# Mutating a minibinder against a Rothia pyridoxamine 5'-phosphate oxidase family protein

The target is a pyridoxamine 5'-phosphate oxidase family protein from Rothia.

Target sequence: MKEGTQSPLTELDEQTCLRLLNNHSIGRLASSLGNKIDLFAVRYVIHKGKIYFQTKPGDTFSSIVVTRKVAFEIDEARFDSVKQVTVYGTAHWYPYDVDIDTELLEEARVASADVMHWVEITPEKVSGRELKLR

Starting binder: SKVFDPYSRDQLLRMLNGFVEVLAEEGETIDTADPEMAHSYRMVLAALKDRFPEEYEAFMAAQ

The predicted pose of the binder on its target:
Amino acid sequence: MKEGTQSPLTELDEQTCLRLLNNHSIGRLASSLGNKIDLFAVRYVIHKGKIYFQTKPGDTFSSIVVTRKVAFEIDEARFDSVKQVTVYGTAHWYPYDVDIDTELLEEARVASADVMHWVEITPEKVSGRELKLR
Amino acid sequence: SKVFDPYSRDQLLRMLNGFVEVLAEEGETIDTADPEMAHSYRMVLAALKDRFPEEYEAFMAAQ
């Protein structure tokens, strides 16, 4: 019987990471401009291997326009474990007057009276971790 | 386009200075930058020129 081989922290394989990304709808986006780091929640959808979400004008969108490099994160918390997926990628922003609104993207649409930009993230690196809480 | 109308003067300037920093880190100029970045830069610059011409002139003089 093997004792002490259980690790509380393990890496997830790519297929598990992709499954988790497809099975959730809320994530966190991190971006930076200069010394300022922004982190905020987004409602997202996966379409053709890319991450889509809407955001309003402001400092987060400014970072995306200038640097385009972003980190995107989701988690799945259970009683006995937390799984986390982090995606590093390059963002492409759309003017609000360009219609990319399709049925497949409707799930990510945010109800708002404000102007909203669509943002598309092309994944470049995907990694996942599982932390056992027991 | 009016994409950057909701942005303040200081936000527009931070974006423009951010472009300068990214280009310098990459060893690029606006003329050699990837076309999407160059387009974004020109849109922000046009917004600054339209709404805050004195700051536009100061920014351009510093380049």

Every structure and outcome here is a computer prediction, with no laboratory measurement behind it.

## Design 1: S1->H

The binder's first residue, S1, sits in a loop with no steady hold on the target. Changing it to histidine makes no real difference to predicted binding. H1 finds no lasting partner either, and the starting binder remains the working design.

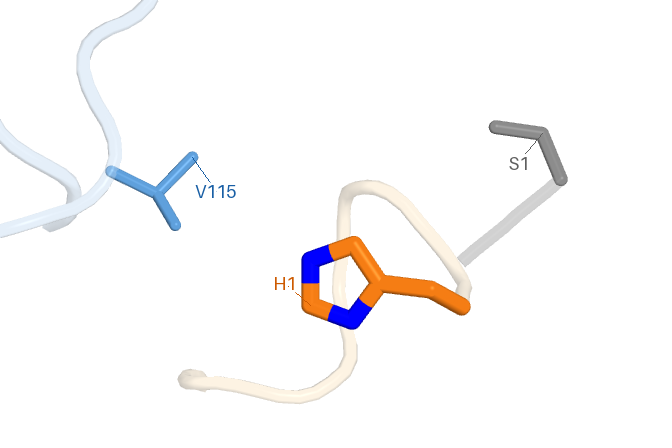
S1->H near target V115, with the old binder laid onto the new pose; old side chains are gray, new ones orange and target residues blue. Here and below, any dashes link polar atoms that lie close in one sampled model; some don't hold up in repeat predictions, and the text doesn't count them.

## Design 2: M15->V

M15, on the binder's first helix, rests against target S62, V65 and V66. With valine there, the modelled interaction gets weaker, and no reliable binding pose emerges. The short, branched side chain probably cannot reach across this largely hydrophobic patch as methionine does.

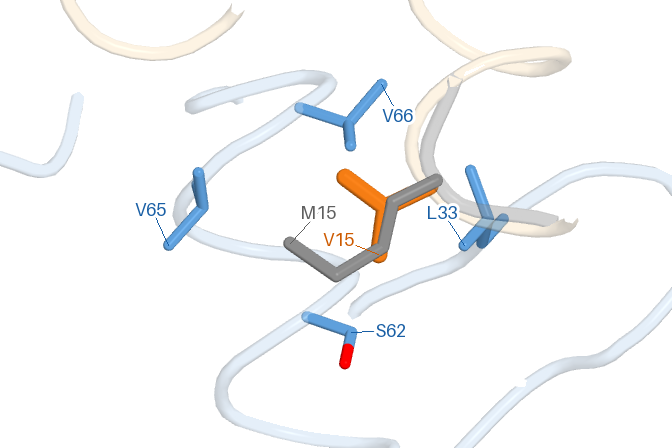
M15->V beside target S62, V65 and V66, with the variant laid onto the earlier design's pose.

## Design 3: F19->D and E21->P

Further along that helix, F19 covers target V65 and V66, while E21 only grazes target G34. Substituting aspartate and proline is predicted to be severely damaging. The binder's placement becomes uncertain. Either mutation could be responsible: aspartate brings a charge to a greasy surface, and proline tends to break helices.

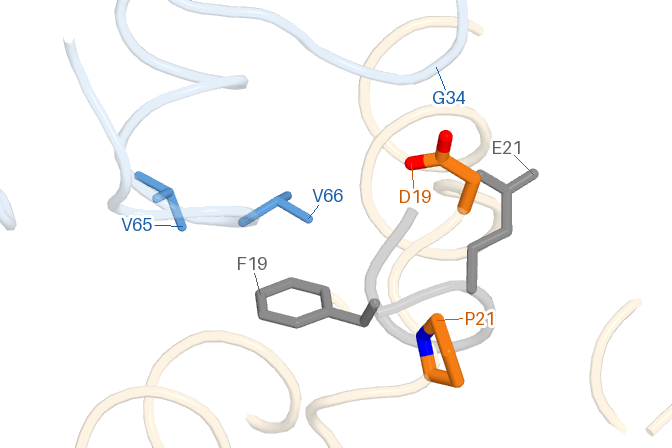
F19->D and E21->P with target G34, V65 and V66, the variant laid onto the earlier design's pose.

## Design 4: V3->T and F19->L

V3, in the binder's opening loop, touches target W93 and P95, and F19 lies on target V65 and V66. The switch to threonine and leucine is predicted to be tolerated, though it brings no gain and is not kept.

T3 retains W93, L19 retains V66, and binder H39 now meets W93. Leucine preserves the hydrophobic character of position 19, which may be enough.

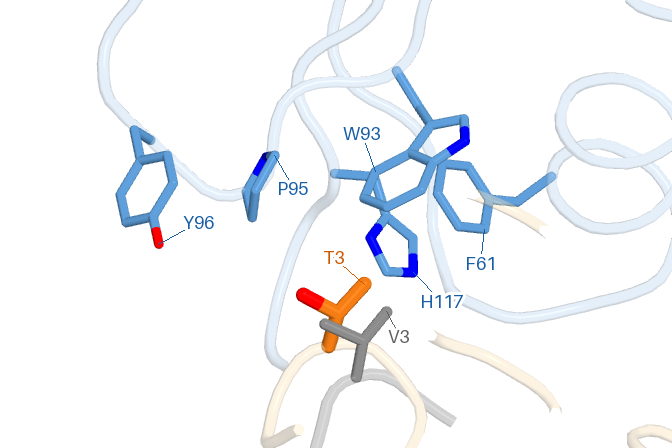
V3->T among target W93, P95, Y96 and H117.

## Design 5: V3->T and D34->G

Here the mutation of V3, next to target W93 and P95, accompanies removal of the side chain of binder D34, a loop residue salt-bridged to target R68. Predicted binding stays about level, and the working design is unchanged.

T3, similar in shape to valine, keeps both neighbors. The D34 bridge disappears, as does a hydrogen bond from binder Y7 to the backbone of target G58, so neither looks essential.

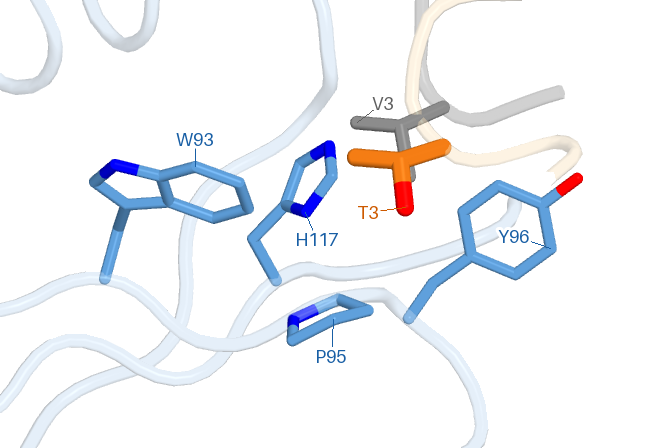
V3->T beside target W93 and P95.

## Design 6: E36->Y

E36, on the binder's second helix, forms a salt bridge with target R68 and both touches and hydrogen-bonds to target H92. The tyrosine version is a poorer predicted binder.

Y36 leans on target H92 and Y94 without either polar link, and binder F4 loses target V65. The extra ring contact apparently fails to repay those losses.

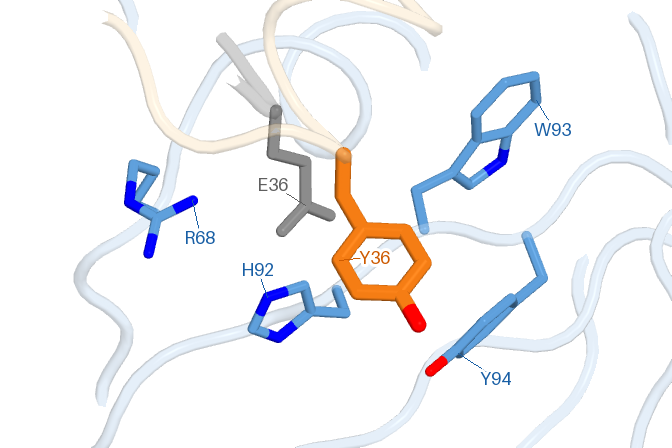
E36->Y among target R68, H92, W93 and Y94.

## Design 7: Q11->A and R42->H

Q11, on the binder's first helix, hydrogen-bonds to target D59, while R42, on the second, has no steady partner. Together, alanine and histidine are predicted to be advantageous, and both enter the working design.

Neither new residue holds on to the target. The contacts don't explain the gain, and neither mutation can be credited alone.

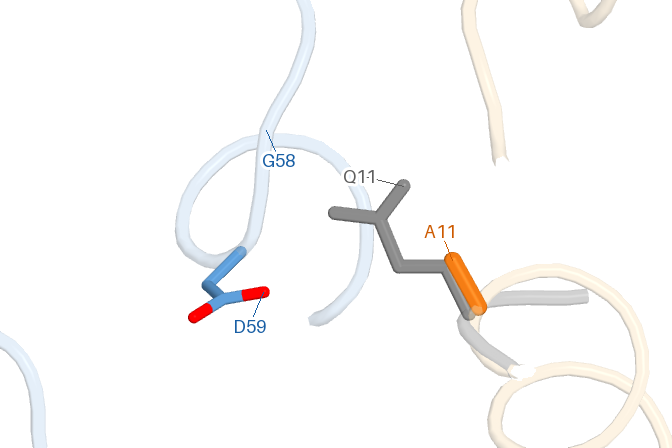
Q11->A near target G58 and D59.

## Design 8: F4->T and E36->M

Binder F4 nestles against target V65 and W93, and binder E36 engages target R68 and H92. Replacing them with threonine and methionine makes the modelled interaction much weaker, leaving no trustworthy pose. An aromatic anchor and a polar side chain go at once, so either loss may matter.

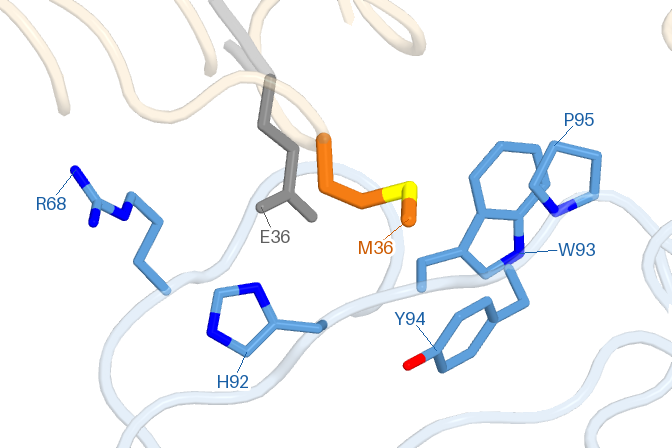
E36->M with target R68, H92 and W93.

## Design 9: V3->L and R14->M

Binder V3 contacts target W93 and P95, while R14, on the first helix, currently just brushes target L33 and D59. Leucine and methionine in their places give a poorer predicted binder.

L3 meets target P95 and H117 but leaves W93, and M14 touches target S62. Binder F4 also loses V65, and binder S40 loses its hydrogen bond to W93. Loosening around W93 is a plausible cause.

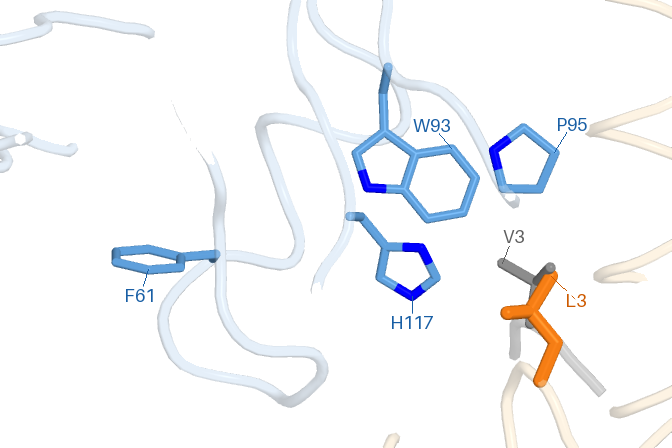
V3->L among target W93, P95 and H117.

## Design 10: P6->E and Y7->F

In the binder's opening loop, P6 and Y7 both lie against target P57, and Y7 also touches G58 and hydrogen-bonds to its backbone. Glutamate and phenylalanine here are predicted to be damaging.

E6 still reaches P57, while F7 sits on target G58 and F61 with no hydroxyl to make the bond. That bond was dispensable in design 5, so losing proline's stiffness may also contribute.

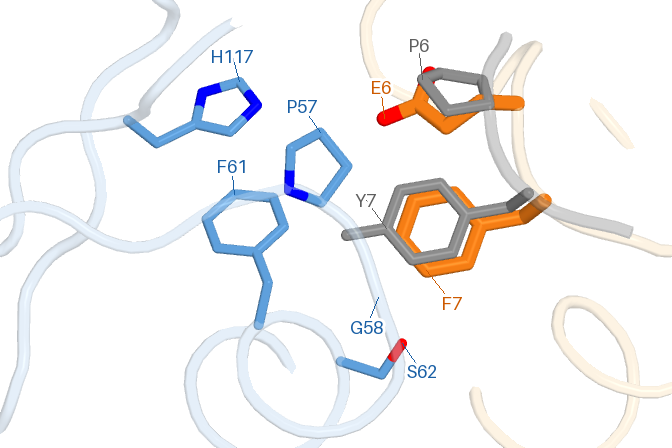
P6->E and Y7->F near target P57, G58 and F61.

## Design 11: E36->Y and S40->P

Both mutations fall on the binder's second helix, where E36 pairs with target R68 and H92, and S40 hydrogen-bonds to target W93. The modelled interaction weakens.

Y36 keeps only its packing against H92, P40 touches target V65 and W93 without a hydrogen bond, and binder F4 loses V65. Tyrosine was already unfavorable alone, so proline's share is unclear.

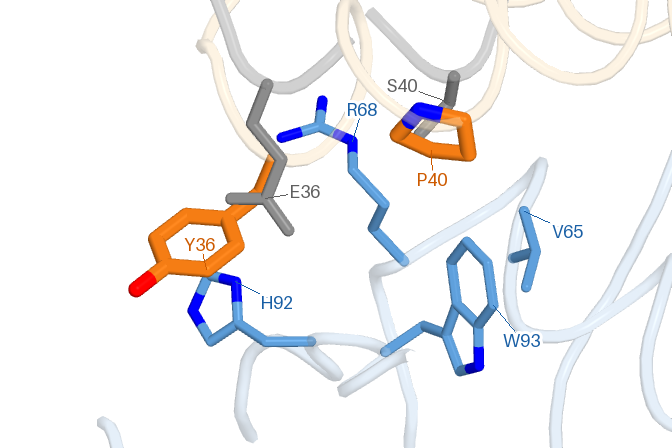
E36->Y and S40->P with target V65, R68, H92 and W93.

## Design 12: A11->R

Binder A11, introduced in design 7, makes no steady contact. Arginine in its place yields a far better predicted binder, which becomes the working design.

R11 lies against target G58 and forms a salt bridge with target D59. The gain comes even though binder P6 lets go of target P57 and binder Y7 lets go of G58. A long, positive side chain probably complements this acidic spot in a way that neither glutamine nor alanine can.

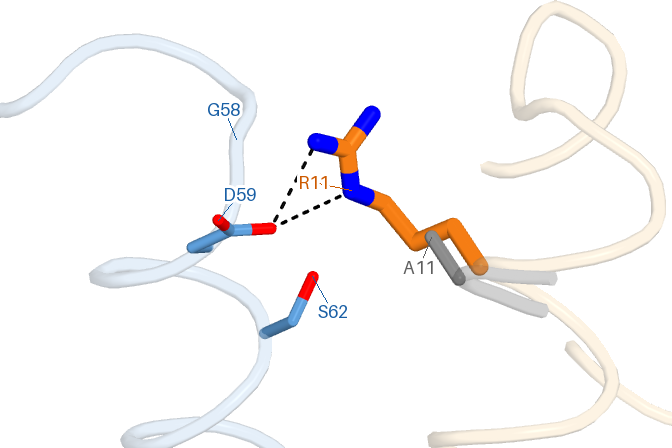
A11->R beside target G58, D59 and S62.

## Design 13: D34->E and M43->W

Binder D34 bridges to target R68, and M43, on the second helix, touches target W93. Enlarging them to glutamate and tryptophan is predicted to be damaging. Both interactions survive, so the contacts offer no clear explanation, although tryptophan may be too bulky here.

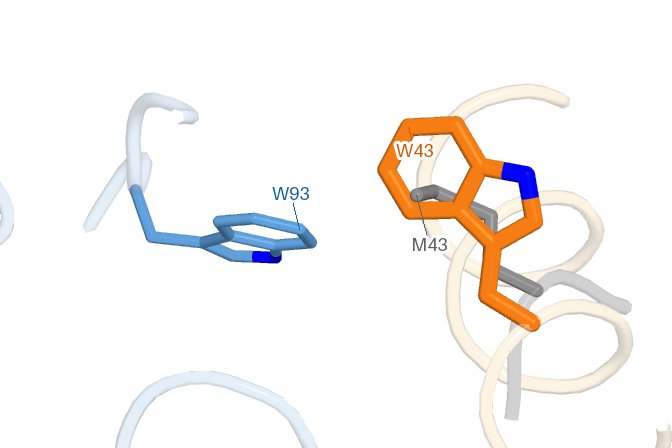
M43->W next to target W93.

## Design 14: E21->F

Binder E21 has only a glancing contact with target G34. With phenylalanine, the modelled interaction gets weaker. F21 finds no steady partner, and binder M37 loses contact with target R68. The mutation seems to trade a helix-friendly charge for a hydrophobic ring with little to cover.

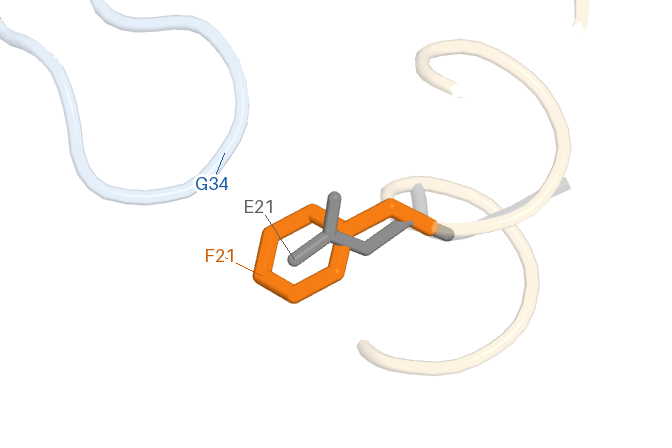
E21->F near target G34.

## Design 15: R14->I and E36->H

At this stage binder R14 has a salt bridge with target D59, and binder E36 still engages target R68 and H92. Isoleucine and histidine are jointly predicted to be advantageous, and the working design takes both.

I14 settles on target L33. H36 packs against target H92 and W93, hydrogen-bonding to the backbone and side chain of W93. Binder Y7 regains target G58, R11 shifts its packing from G58 to D59, and D34 loses its bridge to R68.

Histidine may suit this site by supplying hydrogen bonds that tyrosine did not make, while R11 may leave R14's charge redundant. Neither mutation is tested alone, so the credit can't be divided.

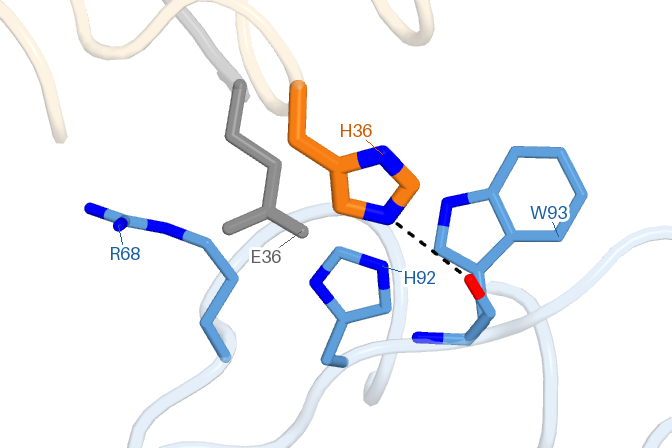
E36->H with target R68, H92 and W93.

## Design 16: S40->D

Binder S40 sits against target W93 and hydrogen-bonds to it. Aspartate here is predicted to be highly damaging.

D40 keeps a hydrogen bond to W93 and also touches target V65, but binder H36 loses its bond to the W93 backbone. Binder Y7 stops packing on target G58, and D34 replaces E26 as the binder's partner for target R68. A charge tucked between hydrophobic side chains is probably costly.

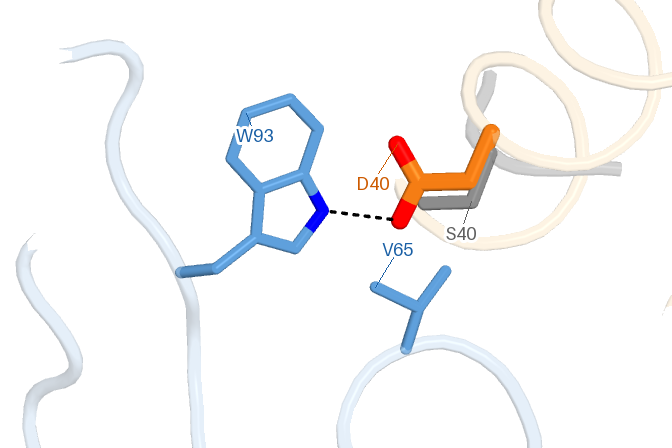
S40->D beside target V65 and W93.

## Design 17: M15->Q

Binder M15 still spans target S62, V65 and V66. Glutamine makes a much poorer predicted binder, with no dependable pose. It is about as long as methionine but polar, so together with the valine result, this suggests the site needs both reach and hydrophobicity.

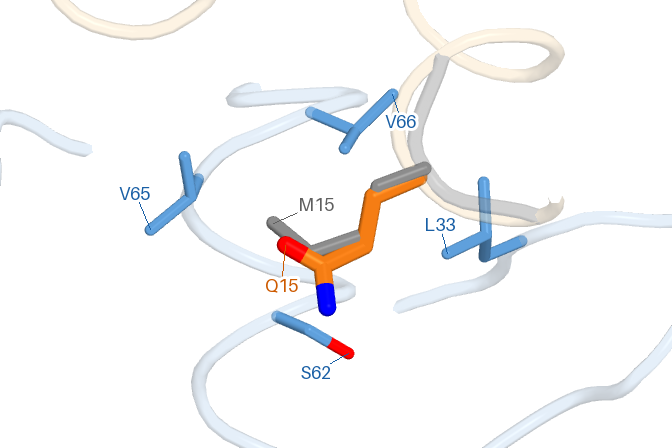
M15->Q near target S62, V65 and V66, with the variant laid onto the earlier design's pose.

## Design 18: G18->V

G18, on the binder's first helix, barely reaches target L33 and V66. When it becomes valine, the modelled interaction weakens sharply.

V18 does pack against both residues. Meanwhile, binder Y7 picks up target S62, binder R11 loses its hydrogen bond to S62, and binder D34 bridges to target R68. Glycine probably lets the helix lie close, and added bulk may push it out of position.

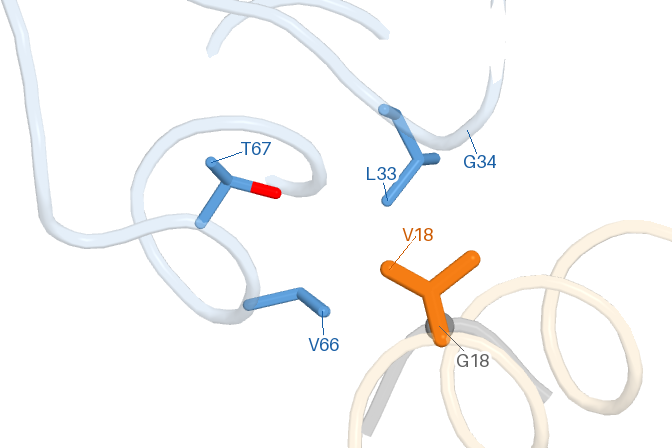
G18->V among target L33, G34, V66 and T67.

## What this target wants from a binder

The best design is design 15, which differs from the start by Q11->R, R14->I, E36->H and R42->H. It is a far better predicted binder than the original, with a confidently modelled interface.

Final binder: SKVFDPYSRDRLLIMLNGFVEVLAEEGETIDTADPHMAHSYHMVLAALKDRFPEEYEAFMAAQ

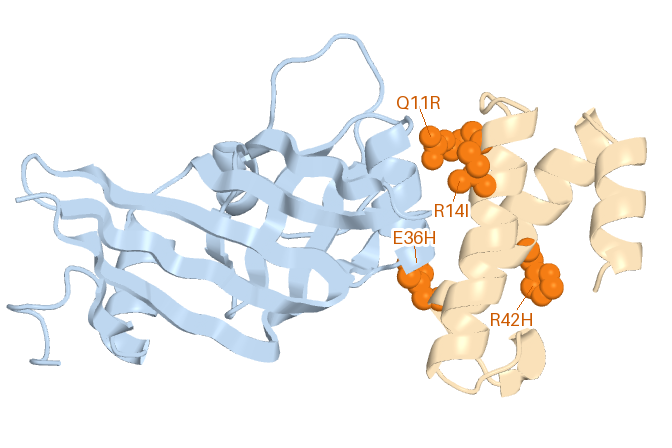
The final complex, with the target pale blue, the binder pale orange and side chains that differ from the start as orange spheres.

The predictions favor hydrophobic cover for target V65 and V66: methionine at binder position 15, phenylalanine or perhaps leucine at 19, and glycine alongside at 18. Arginine at binder position 11, paired with target D59, gives the clearest gain from a single mutation. Isoleucine at 14 fits against target L33, though its separate benefit is unknown.

Around target W93, the favored binder residues are valine or threonine at 3, phenylalanine at 4, a hydrogen-bonding histidine at 36, a small neutral serine at 40 and methionine at 43. Binder Y7 rests on target P57 and G58, while the bridge from binder D34 to target R68 appears optional.

The predictions disfavor a short or polar residue at binder position 15, bulk at 18, a negative charge at 40, phenylalanine at 21 and tyrosine at 36. They also caution against judging a mutation by its new contacts alone, since V18 and D40 both add packing and both sharply weaken predicted binding.